User: How can a small protein grip a mostly helical surface where aromatic side chains lie among charged and polar ones? The target is a tetratricopeptide repeat group 5 domain-containing protein from Bacillales, possibly just one domain of it.

Target: MKELTPEHPELEREIIGTVEAGNVLNETQQHEQALIYYDQAWGMLPEPKTDWEIASWIASCHVNAHMDLEQFTLAKPWAEIALQTRGSDINTGPVIDLGIVCMRLEQHDEAFAYLEQAYVYGKERAFQGSPRDVLQYYKEQKAKRERN

Starting minibinder: MLDDELVRRILRALYPDAESIELEKQEEDTYSAEVRDASGRLRHFTVFLPDDNPDIVKVMERYR

Backbone model:
Amino acid sequence: MKELTPEHPELEREIIGTVEAGNVLNETQQHEQALIYYDQAWGMLPEPKTDWEIASWIASCHVNAHMDLEQFTLAKPWAEIALQTRGSDINTGPVIDLGIVCMRLEQHDEAFAYLEQAYVYGKERAFQGSPRDVLQYYKEQKAKRERN
Amino acid sequence: MLDDELVRRILRALYPDAESIELEKQEEDTYSAEVRDASGRLRHFTVFLPDDNPDIVKVMERYR
Repeated sequence: MKELTPEHPELEREIIGTVEAGNVLNETQQHEQALIYYDQAWGMLPEPKTDWEIASWIASCHVNAHMDLEQFTLAKPWAEIALQTRGSDINTGPVIDLGIVCMRLEQHDEAFAYLEQAYVYGKERAFQGSPRDVLQYYKEQKAKRERN
Repeated sequence: MLDDELVRRILRALYPDAESIELEKQEEDTYSAEVRDASGRLRHFTVFLPDDNPDIVKVMERYR
């Protein structure tokens, strides 16, 4: 994955500022207004937009706003982009987010596959920042799929 | 070495030019961290200290 610095340092600062303005709105429950800022930041990316590591962050911000609006069908393609564009395997946020979106859409095989990736990486502790029902769901699915 | 110092050194090694590193100890031998990198972007990590399984320090990034 590419980084905007050193070739586009002013553009990177503008994108960061735009996303952070959207985050302030999202944190104050103005999710639809936040999405306008995230769309603006996305539009600033040079083509191809999915070559940039920062695209993962912008996509994840869309996921957060859509999930807070309970718009899981709209969240899913953004969650796929966030996973596709992450710069490192230690960035487990996109994996967990896509798992949660699939879980909310009742796409159980997909949800389990993504949540298991996160579980393999960090076990129960990987889910500390997630809604409490996510780890419970994963463990219930795991138990159902294993025969003893 | 204190656990805070270990975690801070690990994150500083990942982001040598970070503008700031803020830590908060959590339950179960974990730290929540906010790192403002050199570009001004705020990055979020969970750092797991060794326990029975795994037996090494692990770093997990997430976007919030």

Advisor: It has to cover the nonpolar surfaces while finding partners for the polar groups it buries. All structures and binding outcomes here are computed by a model, not measured.

At the start, the binder's fourth strand runs past target I90, T92 and Y121. Binder R41 and R43 pair with target E53, while binder F48 and nearby loops meet target R125. Each mutant is compared with the parent sequence, the best design so far.

User: What happens with E27Y, L49F and Y63D?

Advisor: Predicted affinity is about unchanged, so the parent sequence stays. Binder Y63, in the terminal loop, lies against target W57 and P94 and hydrogen-bonds to S56 and N91. Aspartate gives these up, touching target G93 near the like-charged D97. Binder Y27 and F49 contribute little, but a new salt bridge from binder D52 to target K123 may help compensate.

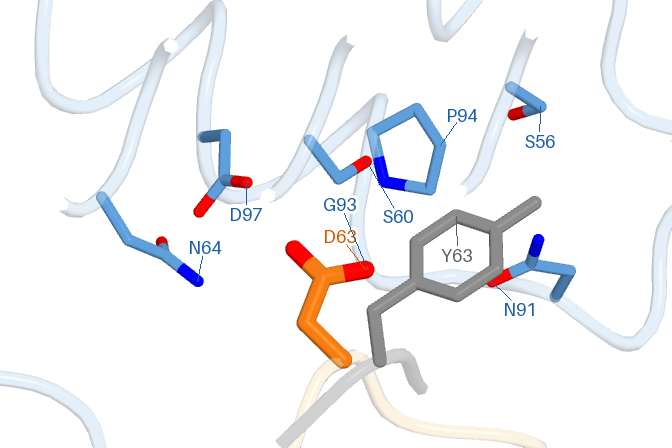
Binder Y63D near target S56, N91, P94 and D97, with the old side chain gray, the new one orange and target residues blue. These views use one predicted model apiece and draw its polar contacts as dashes; the discussion ignores those that don't recur across predictions.

User: And R41K, L49D and R62L?

Advisor: This mutant is predicted to bind more weakly and is dropped. On the third strand, binder K41 still rests on target I16 and W57 but lacks arginine's salt bridge to E53. Binder position 49 loses its backbone hydrogen bond to target R125, and position 62 remains marginal. Lysine's shorter reach may matter, though its effect is not isolated.

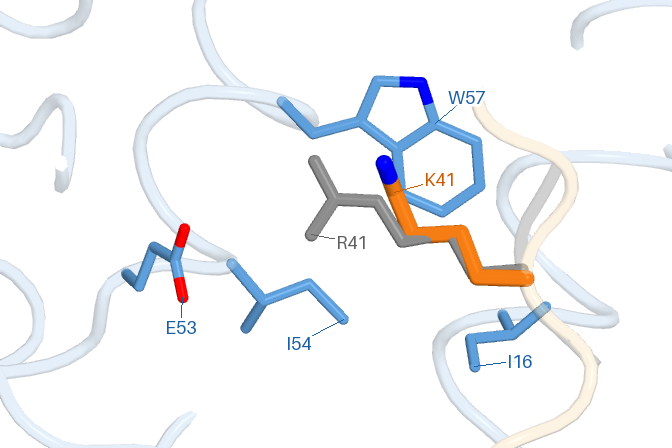
Binder R41K with target I16, E53, I54 and W57.

User: How do D29L, V59Q and Y63F fare?

Advisor: They make the binder far less likely to bind, by the model, which cannot place it confidently. In the parent sequence, binder V59 sits against target I90, Y63 hydrogen-bonds to target S56 and N91, and the D29 backbone bonds to target R125. A polar group beside I90 or the missing tyrosine hydroxyl could each be costly.

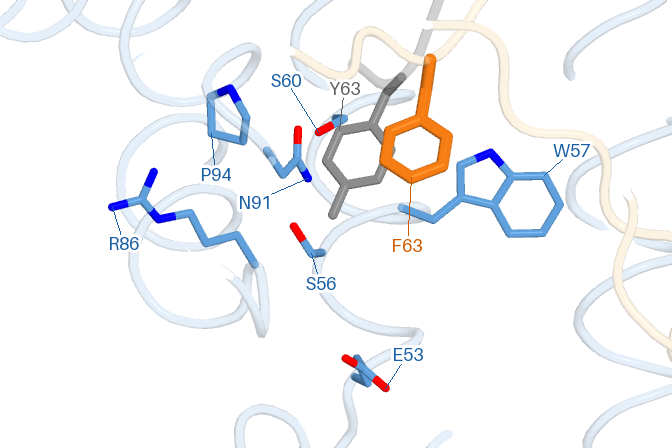
Binder Y63F with target S56, W57, S60, N91 and P94.

User: What about E61Q alone?

Advisor: The predicted effect is strongly negative, and no reliable complex emerges. Binder E61, on the fourth strand, makes backbone hydrogen bonds with target I90, T92 and G93 and lies against I90 and N91. Glutamine has the same backbone and a similar size, so the charge may matter, although no salt bridge explains why.

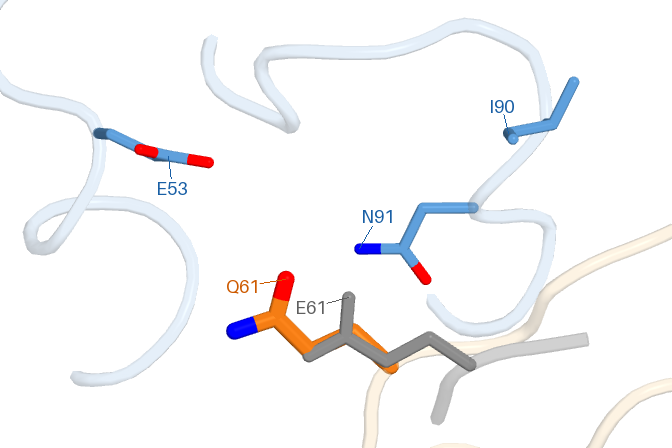
Binder E61Q with target E53, I90 and N91.

User: What comes of T30R, T46H and V59S?

Advisor: Predicted affinity falls sharply, and the binding geometry is uncertain. Binder T30 only grazes the target and T46 has no lasting contact, whereas V59 covers target I90. Small, polar serine would cover it poorly. That fits the V59Q mutant, but both carry other mutations.

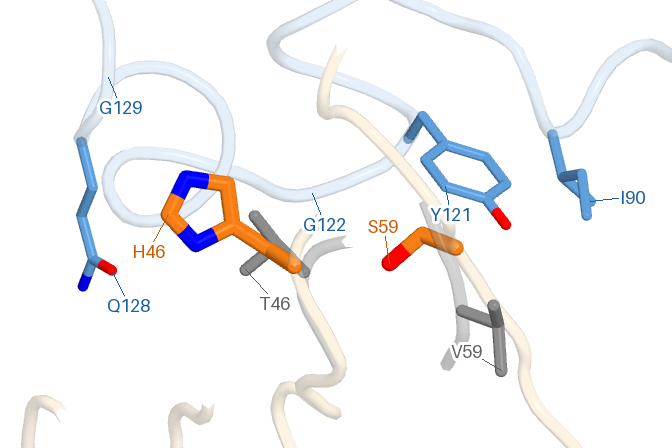
Binder V59S and T46H, laid onto the parent sequence's pose, with target I90, Y121, G122 and Q128.

User: Does E27Q change anything?

Advisor: It is predicted to bind about as tightly, and is not kept. Either side chain on the binder's first strand just brushes target Q128, so the charge appears unimportant there. Binder M60 also slips off target Y121, at no evident cost.

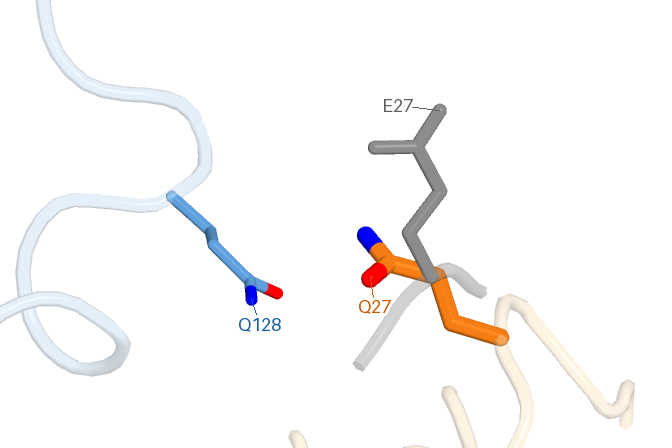
Binder E27Q beside target Q128.

User: And R62H?

Advisor: This mutant is expected to be a stronger binder and becomes the parent sequence. Like arginine, histidine on the fourth strand hardly touches target N91 and G93. The shifts occur around target R125, which gains packing from binder M60 and a salt bridge with D29, while losing its bridge to D51 and its bonds to the D29 and L49 backbones. The benefit may be indirect, as local contacts do not explain it.

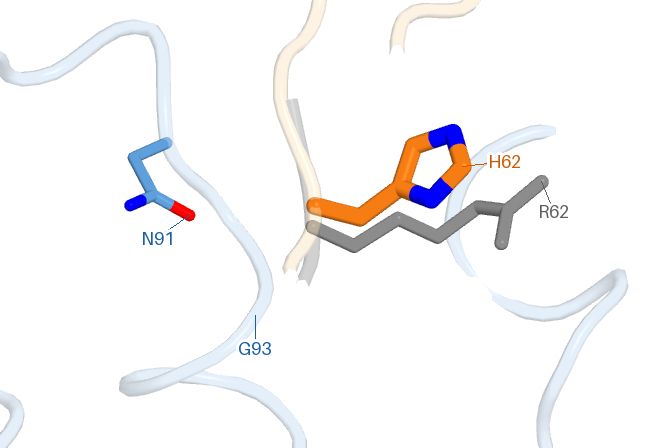
Binder R62H with target N91 and G93.

User: What do D29N, M60L and Y63N do?

Advisor: Predicted affinity drops steeply. Neutral N29 gives up the binder's salt bridge to target R125. Binder L60 still meets target T92 and Y121 but no longer R125 or A126. Binder N63 hydrogen-bonds to target S60 and N91 while leaving W57. Weaker engagement of R125 is a plausible cause.

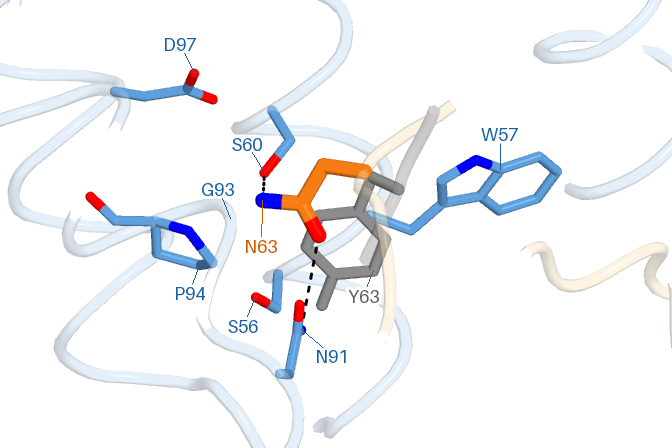
Binder Y63N with target W57, S60, N91 and P94.

User: How about M60Q, E61Q and R64N?

Advisor: The mutant is predicted to bind much more weakly. Binder Q60 hydrogen-bonds to target T92 and the A126 backbone but leaves Y121 and R125. Binder Q61 loses the backbone bond to target T92 and the packing on I90, and the binder's last residue loses its salt bridge to target D97. The new polar bonds apparently cannot offset all this.

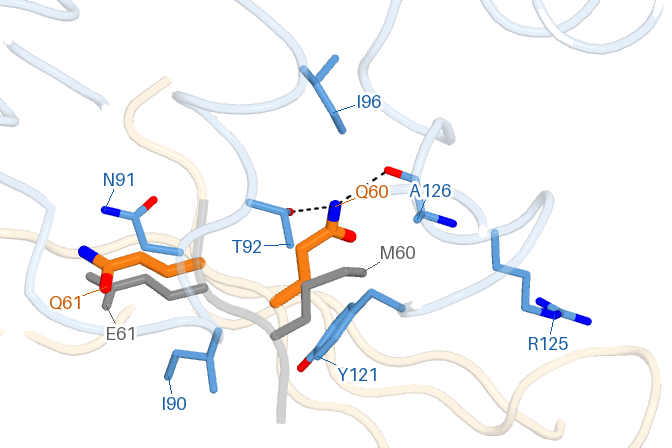
Binder M60Q and E61Q with target I90, T92, Y121, R125 and A126.

User: What does M60L do by itself?

Advisor: Predicted affinity falls, so methionine stays. Leucine touches the same target residues, T92, Y121, R125 and A126, although binder R64 loses a hydrogen bond to target N64. The contacts say little about why; perhaps flexible, unbranched methionine fits this hollow more closely.

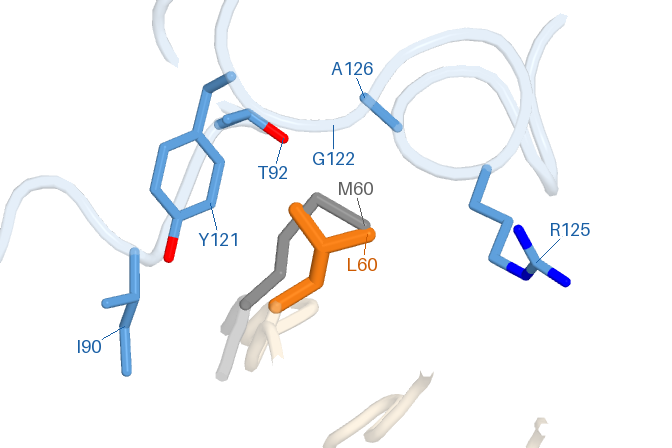
Binder M60L among target T92, Y121, R125 and A126.

User: And P50D, M60I and Y63N?

Advisor: This is expected to be a weaker binder. Binder loop position 50 stays clear of the target. Binder I60 loses target T92, while N63 hydrogen-bonds to target S56 and S60 but leaves W57, N91 and P94. Branching at position 60 may again fit poorly, though the mutations cannot be separated.

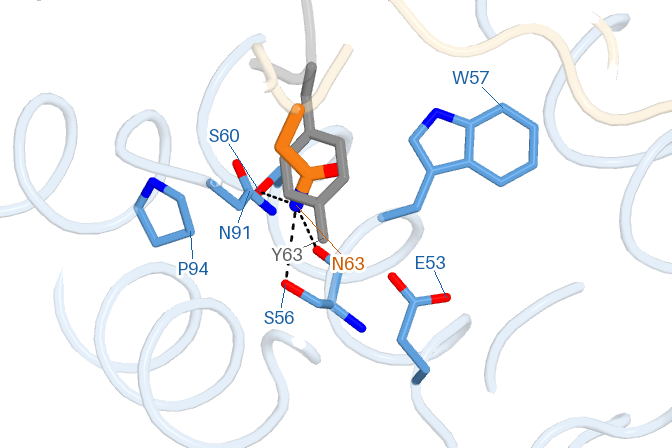
Binder Y63N with target S56, W57, S60, N91 and P94.

User: What is the result of E19H, M60Y and R64H?

Advisor: The predicted effect is heavily negative, with no dependable placement on the target. Binder E19 is peripheral in the parent sequence, but M60 is nestled among target residues and R64 pairs with target D97. Tyrosine may be too bulky for methionine's space, and mostly neutral histidine is a poor substitute in a salt bridge.

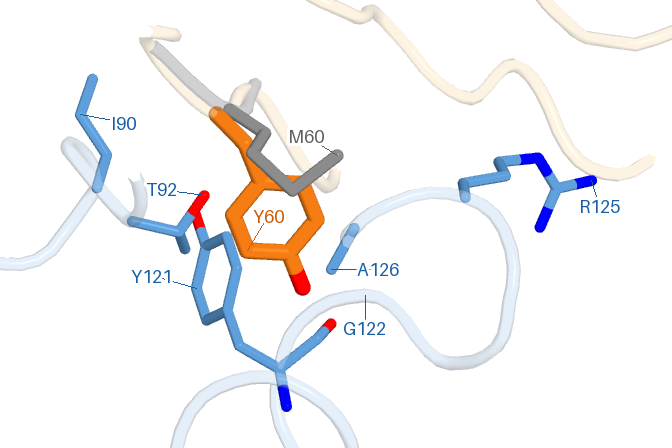
Binder M60Y, laid onto the parent sequence's pose, with target T92, Y121, R125 and A126.

User: What about T30E, M60T and E61Q?

Advisor: By the model, the mutant is much less likely to bind. Binder E30, on the second strand, turns a hydrogen bond with target R125 into a salt bridge and also bonds to Q128. However, short T60 reaches only target Y121, and Q61 again loses its backbone bond to target T92 and its packing on I90. The losses along the fourth strand seem to dominate.

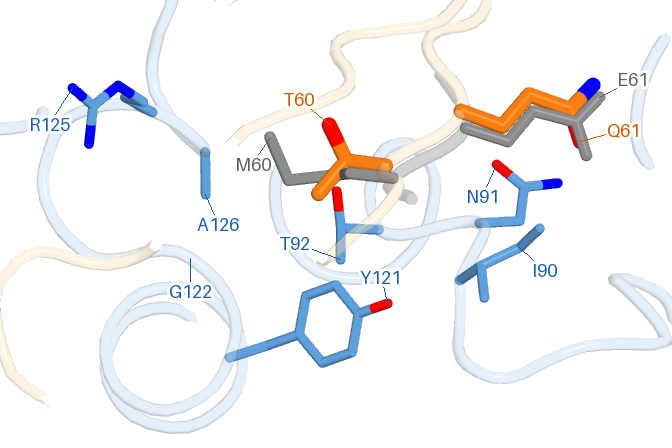
Binder M60T and E61Q with target I90, T92, Y121, R125 and A126.

User: How do F48W, L49I and Y63N turn out?

Advisor: Predicted affinity rises, and all three enter the parent sequence. On the third strand, binder F48 meets only target R125, whereas the larger tryptophan spans Y121, G122 and R125. Binder I49 makes no lasting contact. Binder N63 trades tyrosine's broad packing for hydrogen bonds to target S60, D97 and the G93 backbone. Tryptophan is an appealing explanation, since Y63N also appears in mutants predicted to be weaker, but no mutation is isolated here.

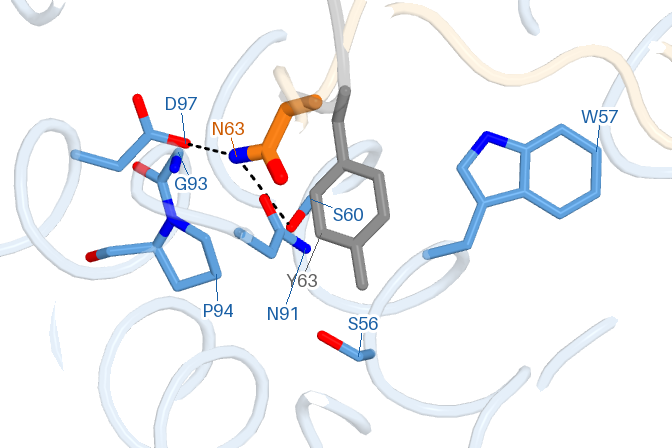
Binder Y63N with target S60, G93, P94 and D97.

User: And R41I, W48T and M60V?

Advisor: This is expected to be a far weaker binder, and the model settles on no convincing complex. Isoleucine cannot form binder R41's salt bridge to target E53. Threonine and valine are probably too short to cover the surface around target Y121 and R125 as binder W48 and M60 do.

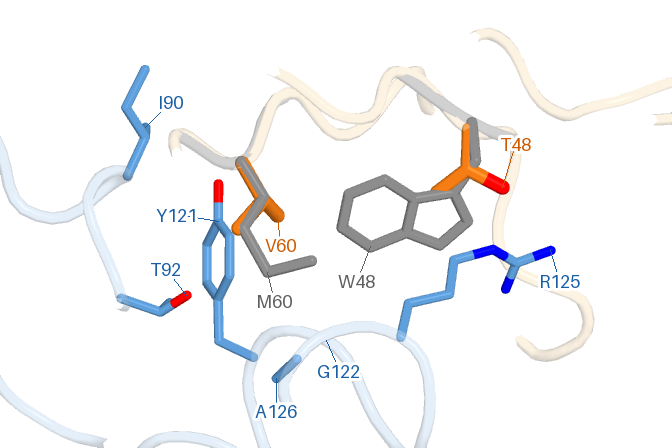
Binder M60V and W48T, laid onto the parent sequence's pose, with target T92, Y121, G122 and R125.

User: What does M60L do now that W48 is present?

Advisor: It is again predicted to bind more weakly. Binder L60 retains target T92, Y121 and A126 but loses R125, and binder W48 comes off target Y121. Methionine may help seat the neighboring ring, and it is preferred in both backgrounds.

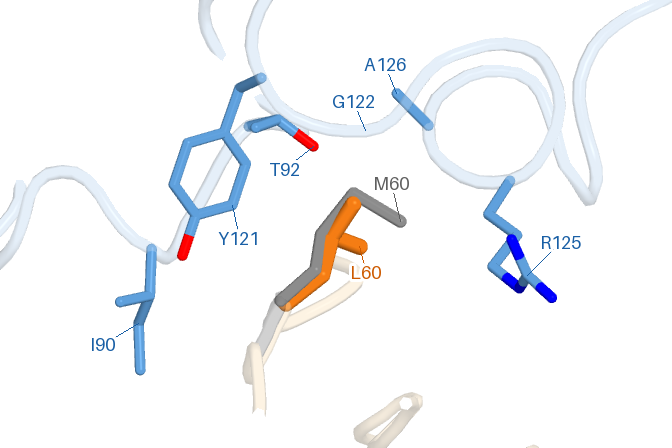
Binder M60L with target T92, Y121, R125 and A126.

User: And W48R?

Advisor: Predicted affinity falls a long way, so tryptophan stays. Arginine hydrogen-bonds to the backbone of target Y121 but gives up the packing across Y121, G122 and R125. It also puts a positive charge near target R125. This single mutation suggests that a broad, uncharged ring suits the patch.

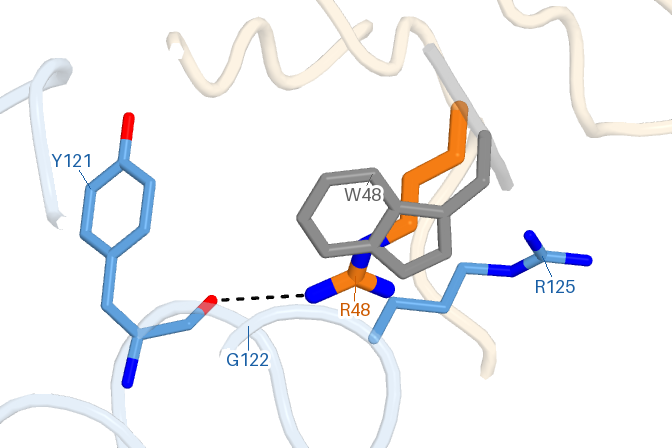
Binder W48R with target Y121, G122 and R125.

User: Which design comes out best, and what does this target want?

Advisor: The best carries F48W, L49I, R62H and Y63N. It has a confidently modelled interface and is predicted to bind far more tightly than the start.

Final minibinder: MLDDELVRRILRALYPDAESIELEKQEEDTYSAEVRDASGRLRHFTVWIPDDNPDIVKVMEHNR

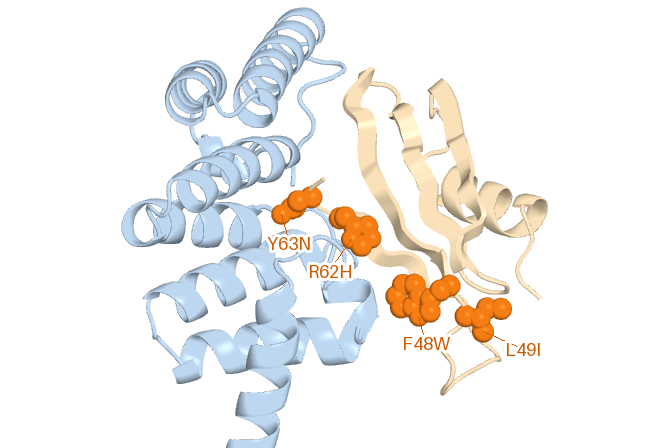
The final complex, with the target pale blue, the binder pale orange and side chains that differ from the start as orange spheres.

The predictions favor a fourth strand that hydrogen-bonds to the target backbone at I90 and T92, with glutamate at binder position 61. They favor methionine at 60, against target T92, Y121, R125 and A126, and a large aromatic at 48, across target Y121, G122 and R125. Histidine is preferred to arginine at 62, for unclear reasons.

Less directly, they support binder V59 against target I90 and binder R41 and R43 paired with target E53. Binder position 63 accommodates asparagine, bonded to target S60 and D97, and position 27 appears tolerant.

The clearest mutations to avoid are E61Q, W48R and M60L. Polar residues at binder position 59 and other replacements at 60 also look unfavorable, though only in combinations. Across these predictions, an added hydrogen bond or salt bridge does not make up for lost packing around target I90, Y121 and R125.